Substitutions in a nanobody against a TF-B3 domain-containing protein

The target, a TF-B3 domain-containing protein from Malvaceae: MENSGARNKKIKAEHDDINDPWCIKKKLCQSDISGGLSRLLLGSDCVESHILPFWNDDQIAKIKEGLPVTVLDCNTMTEHEMVFKKWNNGANVLMKNWVNDFVKRRELKLGDEIGLFWDNHCSIFKFAVLDQAAS

The starting binder, a 116-residue nanobody (VHH): QVQLQESGGGLVQPGGSLRLSCAASGDISNIVDSGWYRQSPGKQRELVATILGNGFVLHVYSVKGRFTISRENAKNAWYLQMNSLKPEDTGVYYCHAHRRGRRASWGQGTQVTVSS

Predicted starting complex, target first:
């Protein structure tokens, strides 16, 4: 039996907190779960408004080829090295190790809702599972 | 480099309360996240509650409305107020600190036992 604690635990942000940091809230779709792509697609509005303004010129210069970033999983307090990349079609993604370090490790399923934001205090991305899909 | 010391655990009846304290010393600059994890018998360590660097609180759903985390920066301490305790809350509670670019720091743990 797989580790049910990692799959079945919900991380719950307090709903009445007006300082909700999760600018990206996403119900995972099939392409996020698929091992072939190994990427998490990020919303352009959040990236443009709440991520890129905090990055220096060296970081911005690297996003086309891939900027190394750290992502903290808030439930497990583990750090994971990934790459932020802006693809030629304009899509913003977190990639490298997405499937192994998140989908497989956390047993993420289609329809799970995750949160992600850039924490400028720590200069890292922070990740949490906000709600697990029904079933 | 960071030393964490828990206190406040003990034996309590169902419905009772406990307040856990964590005191941090050493290289405490840039502590970003401050939190509590627990390990129940036969299970893996799990998040209870954490305060993120921006002040936002994450908690496991099972403690919603019963546990409150707080931080006292002047004392480099944070606390877990545990109310309406249930037998499933039994376990070893660890305080935890995360600093950017550093390994996680953990306390030694304090036993909380909820039984009639």

The target site combines strands and loops. The strands supply nonpolar side chains (Leu72, Met77, Phe117, Ile124, Leu130) among charged ones (Glu79, Asp119, Lys126), while the loops supply Asp20, Pro21, Trp22, Cys74 and Cys122, among others. Numbering is sequential along each chain, with no antibody scheme applied.

Every structure and effect here comes from a model's prediction of the interface, and none is measured. Each variant is compared with the working design, meaning the best one so far. That is initially the starting nanobody, which the model cannot place reliably on the target.

1. p.Leu58Ser + p.Arg102Met shortens a CDR2 side chain and removes a positive charge from CDR3. Neither original residue has contacts that can be trusted. The variant scores below the starting design and is dropped. Its placement is also uncertain, so no particular interaction explains the loss.

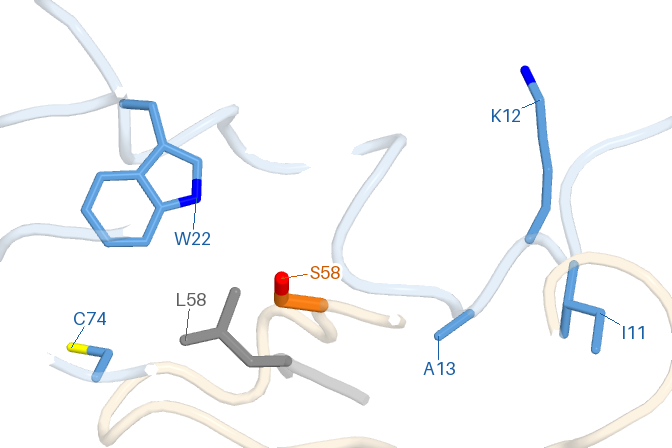
The site of p.Leu58Ser, with the old side chain in gray, the new one in orange and target residues, including Lys12, Trp22 and Cys74, in blue. These views use one predicted model apiece and draw its polar contacts as dashes; the text goes by what most predictions agree on, which may be fewer bonds.

2. p.Val57Phe + p.Leu58Gln puts an aromatic ring and a polar amide side by side in CDR2, replacing aliphatic residues with no established partners. Predicted affinity decreases. The binding mode remains unresolved, and the starting design stays.

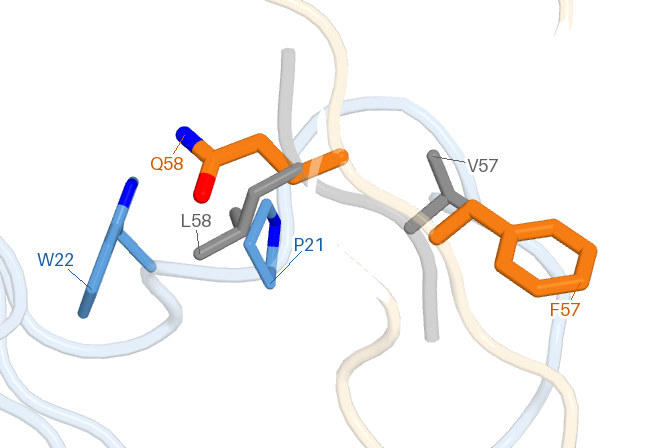
p.Val57Phe + p.Leu58Gln with target Pro21 and Trp22, the old binder laid onto the new pose.

3. p.Gly53Glu + p.Leu58Tyr adds an acid and an aromatic ring to CDR2, again at positions without known contacts. The result is a predicted loss, still with no dependable pose, and the pair is discarded. Replacing glycine can restrict a loop, but the two effects cannot be separated.

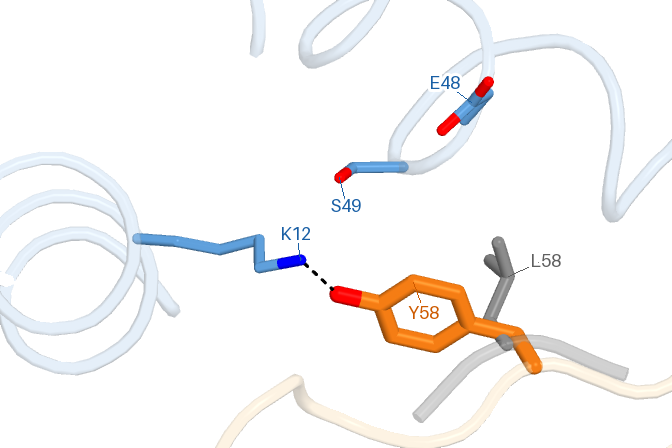
p.Leu58Tyr with target Lys12, Glu48 and Ser49, the old binder laid onto the new pose.

4. p.Gly53Arg + p.Phe56His gives CDR2 a positive charge and a more polar ring. The old residues have no assignable contacts. This combination is expected to reduce affinity, and since the model still cannot settle on a complex, the cause is unclear. The starting design remains the reference.

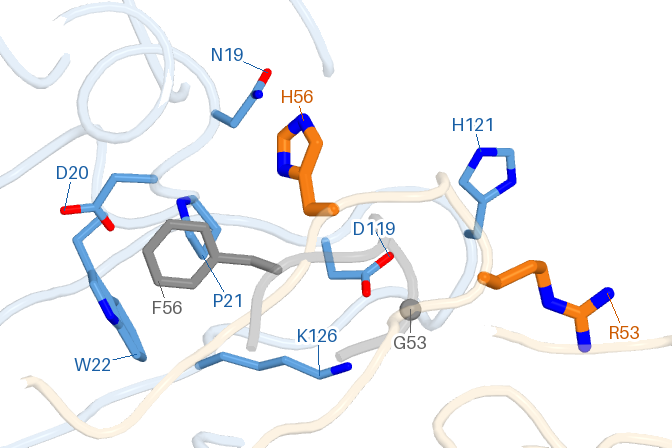
p.Gly53Arg + p.Phe56His with target residues including Pro21, Trp22, Asp119 and Lys126.

5. p.Leu52Phe + p.His98Tyr places larger aromatic side chains in CDR2 and CDR3, where the originals have no defined partners. There is a large predicted gain, and this becomes the working design, now with a well-defined pose. Binder Phe52 sits against target Pro21, Trp22, Cys74, Phe117 and Lys126. Binder Tyr98 lies on target Leu72, Met77 and Ile124 and hydrogen bonds to Glu79. Phenylalanine plausibly suits a largely nonpolar patch, while tyrosine can cover a greasy surface and reach an acid at its edge. This variant alone cannot divide the credit between them.

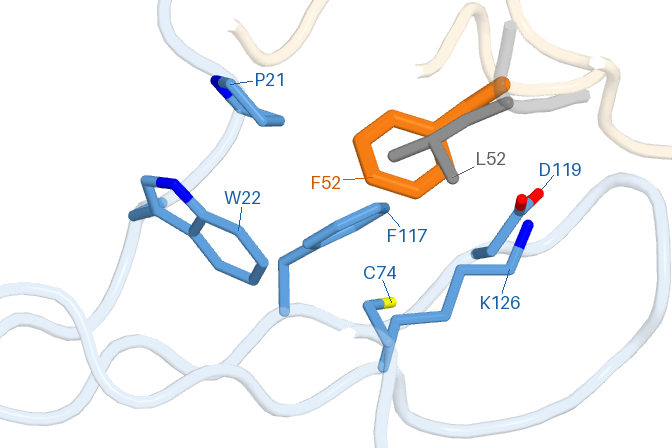
p.Leu52Phe with target Pro21, Trp22, Cys74, Phe117, Asp119 and Lys126.

6. p.Asp33Asn + p.Phe56Ile alters CDR1 and CDR2. Binder Asp33 forms a salt bridge with target Lys126, although it also lies near the like-charged target Asp119, and binder Phe56 rests on target Pro21. Predicted affinity decreases sharply, so neither substitution is kept. The pose becomes unreliable again. Neutral asparagine cannot form the salt bridge, which may matter more than relief from repulsion, but isoleucine could also contribute.

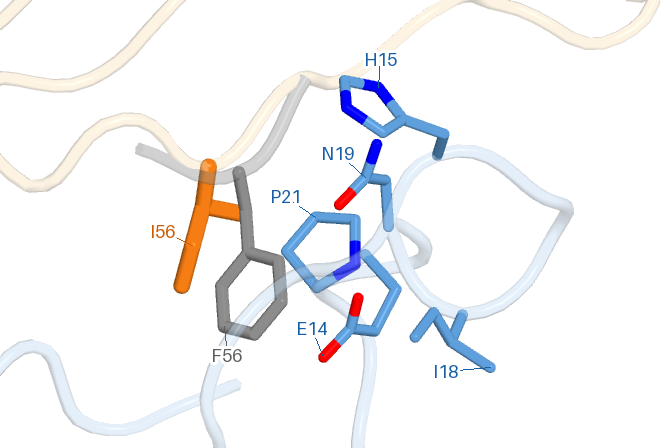
p.Phe56Ile with target residues including Ile18, Asn19 and Pro21.

7. p.Leu58Phe enlarges a CDR2 residue that touches target Trp22. The variant scores far above the working design and replaces it. Phe58 keeps Trp22 and also reaches target Leu130. Elsewhere, binder Phe56 picks up target Asp20, and framework Trp106 meets target Met77. The broader ring probably fills this nonpolar area better than leucine. The earlier loss with tyrosine here says little against rings, because it came with p.Gly53Glu in a binder that had no settled pose.

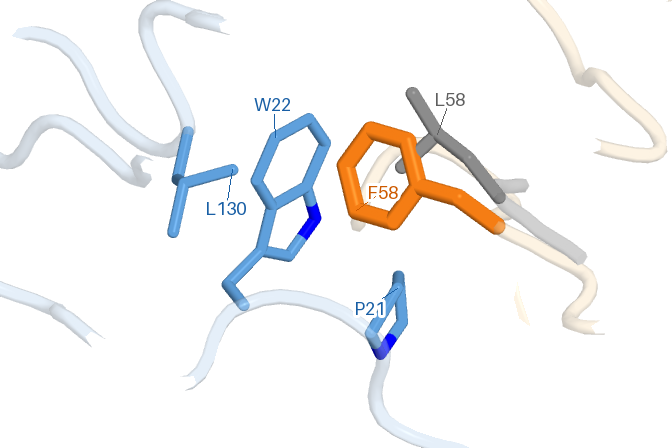
p.Leu58Phe with target Pro21, Trp22 and Leu130.

8. p.Asp33Lys + p.Asn54Asp reverses the charge of the binder residue paired with target Lys126 and acidifies a CDR2 residue that only grazes target Phe117. A large predicted loss follows, and the variant is set aside. No trustworthy pose remains. Lysine might have suited target Asp119, but it would also face the positive Lys126, and the new Asp54 may be unwelcome beside a nonpolar ring.

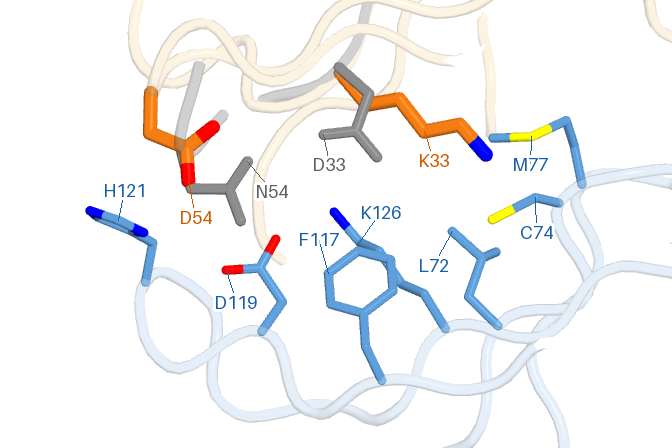
p.Asp33Lys + p.Asn54Asp with target residues including Phe117, Asp119 and Lys126, the variant laid onto the earlier design's pose.

9. p.Asp33Leu + p.Arg99Lys makes the same salt-bridging position nonpolar and swaps one base for another in CDR3, where Arg99 brushes target Glu79. This is expected to reduce affinity greatly, and the working design stands. The model again loses the binding mode. Neutral, positive and nonpolar replacements of Asp33 have now fared alike, which suggests its charge matters, though each came with a second substitution.

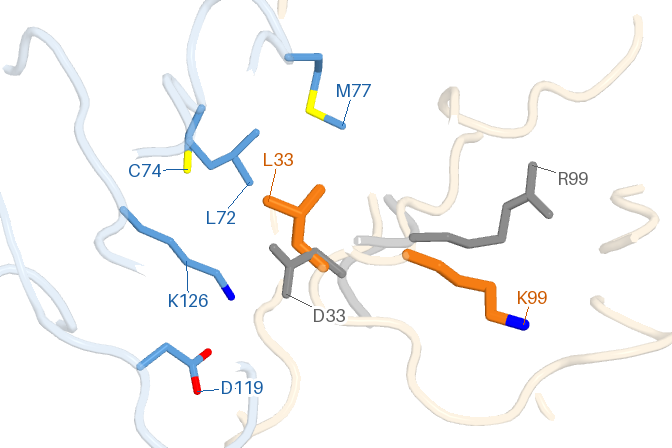
p.Asp33Leu + p.Arg99Lys with target residues including Met77, Asp119 and Lys126.

10. p.Phe56Ser + p.Arg103Pro removes a CDR2 ring lying along target Asn19, Asp20 and Pro21, together with a CDR3 arginine that has no consistent target contact. Predicted affinity increases, and both substitutions enter the working design. Ser56 retains only Pro21, Pro103 has no regular partner, and binder Tyr37 loses its packing against target Asn75. The contacts therefore do not explain the gain. Serine may suit this polar loop edge, or proline may stiffen CDR3, but neither is tested alone.

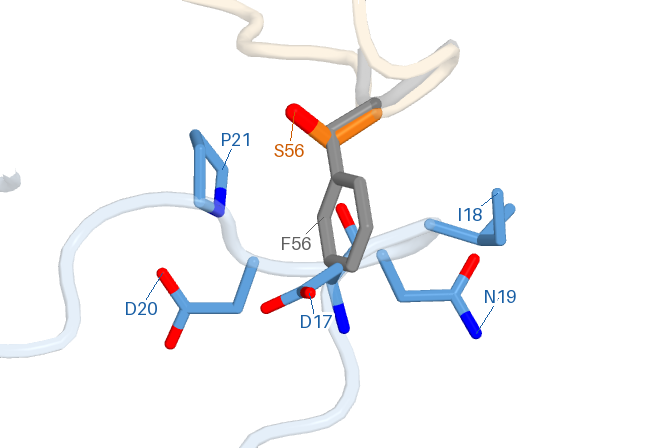
p.Phe56Ser with the target stretch from Asp17 to Pro21.

11. p.Val32Asn introduces an amide into CDR1, where valine leans on target Cys122. Predicted affinity is essentially unchanged, and valine is retained. Asparagine makes the same contact, suggesting that this spot accepts a modest side chain of either polarity.

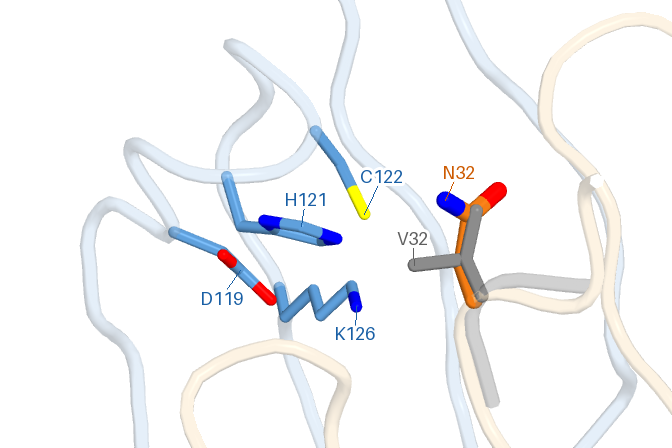
p.Val32Asn with target Asp119, His121, Cys122 and Lys126.

12. p.Val57Thr exchanges a methyl group for a hydroxyl in a CDR2 residue that skims target Asp17, Asn19, Asp20 and Pro21. The variant scores below the working design and is not adopted. Threonine stays in faint contact with Asn19 and Pro21. Such light contacts explain little, although valine might help hold the neighboring binder Phe58 in position.

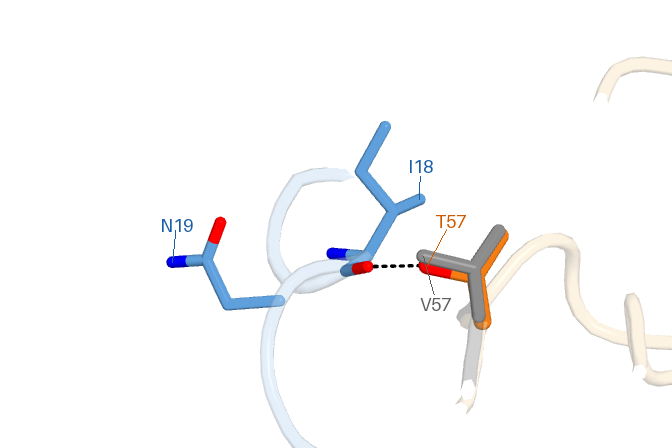
p.Val57Thr with target Ile18 and Asn19.

13. p.Arg102Leu replaces a charged CDR3 residue that has no lasting contact with the target. The two designs score about level, so arginine stays. Leucine finds no stable partner either, as would be expected of a position outside the interface.

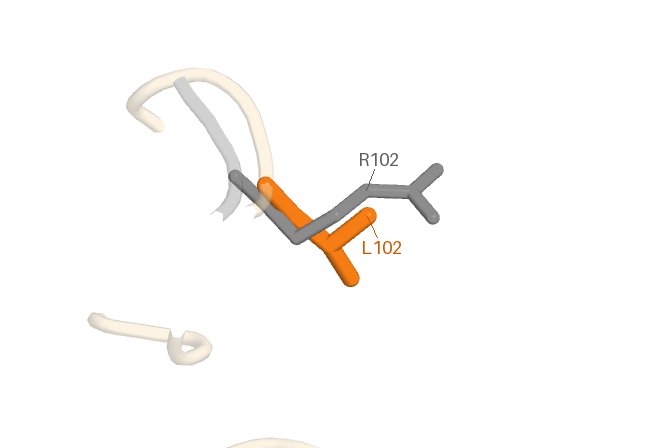
p.Arg102Leu, the old binder laid onto the new pose, with no target residue close enough to be drawn.

14. p.Tyr98Gln substitutes a flexible amide for the CDR3 ring that covers target Leu72 and Met77 and hydrogen bonds to Glu79. The predicted loss is large, and tyrosine is kept. Glutamine manages only a glancing contact with Met77. Binder Arg100 also loses its hydrogen bonds to target Thr70 and the Cys122 backbone, while binder Phe58 gives up target Pro21 and gains Ala128. Hydrogen bonding ability alone seems insufficient here. Tyrosine's size and reach, which the original histidine also lacks, probably help seat the whole loop.

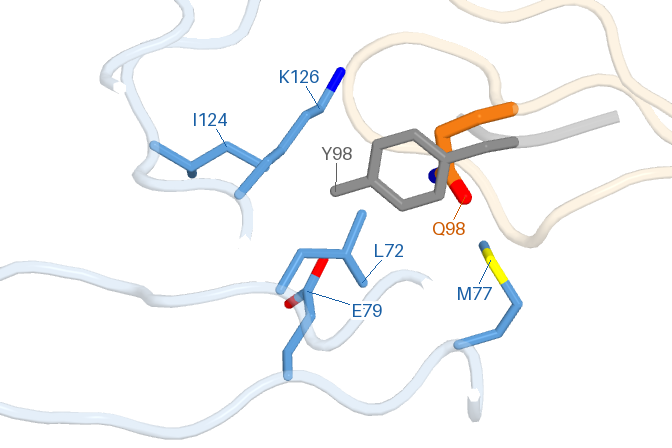
p.Tyr98Gln with target Leu72, Met77, Glu79, Ile124 and Lys126.

15. p.Ser56Phe + p.Phe58Leu restores two original CDR2 residues. In the working design, Ser56 touches target Pro21, and Phe58 spans target Pro21, Trp22 and Leu130. Predicted affinity decreases steeply, and the reversion is rejected. Phe56 contacts Asn19 and Pro21, but Leu58 holds only Trp22. Binder Phe52 also loses target Pro21, and binder Trp106 loses target Met77. Given variant 7, the smaller residue at 58 is the likely main cause, and a ring at 56 does not make up for it.

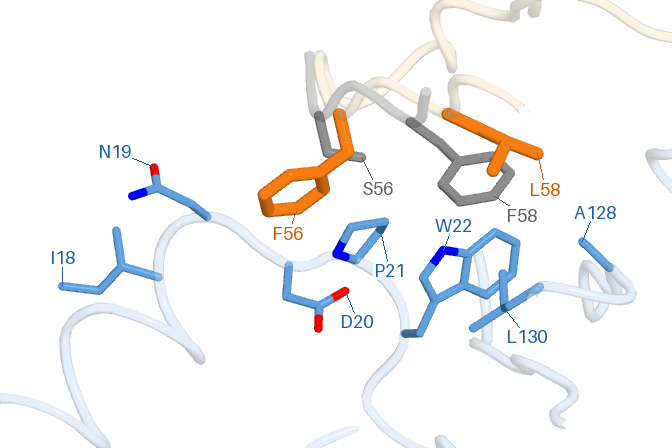
p.Ser56Phe + p.Phe58Leu with target residues including Asn19, Pro21, Trp22 and Leu130.

The best design overall is variant 10, which carries p.Leu52Phe + p.Phe56Ser + p.Leu58Phe + p.His98Tyr + p.Arg103Pro. It scores far above the starting nanobody, and its interface is predicted with confidence.

Its sequence: QVQLQESGGGLVQPGGSLRLSCAASGDISNIVDSGWYRQSPGKQRELVATIFGNGSVFHVYSVKGRFTISRENAKNAWYLQMNSLKPEDTGVYYCHAYRRGRPASWGQGTQVTVSS

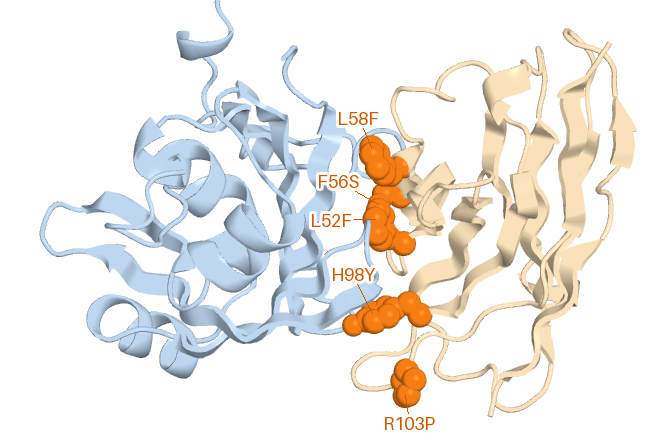
The whole final complex, with the target in pale blue, the binder in pale orange and side chains that differ from the start as orange spheres.

For this target, the predictions favor aromatic side chains on two nonpolar patches. In CDR2, Phe52 and Phe58 share target Pro21 and Trp22, with Phe52 extending to Cys74, Phe117 and Lys126, and Phe58 to Leu130. In CDR3, Tyr98 covers target Leu72 and Met77 while hydrogen bonding to Glu79, and binder Tyr37, His96 and Trp106 also gather around Met77. The evidence is most direct for positions 58 and 98, each of which is changed on its own.

The modelled polar contacts favor an acid at binder position 33, facing target Lys126, despite the nearby Asp119. Binder Arg100 hydrogen bonds to target Thr70 and the backbone of Cys122 and Ser123. The binder's Gly101 backbone bonds to target Glu79, and its Tyr37 to the backbone of target Cys74, though these three binder positions are never varied.

Binder positions 32 and 102 tolerate the single substitutions tried in the settled pose, and serine suffices at 56, at least alongside Pro103. The predictions argue against shrinking the rings at 58 or 98, against threonine at 57 and, less conclusively, against removing the negative charge at 33.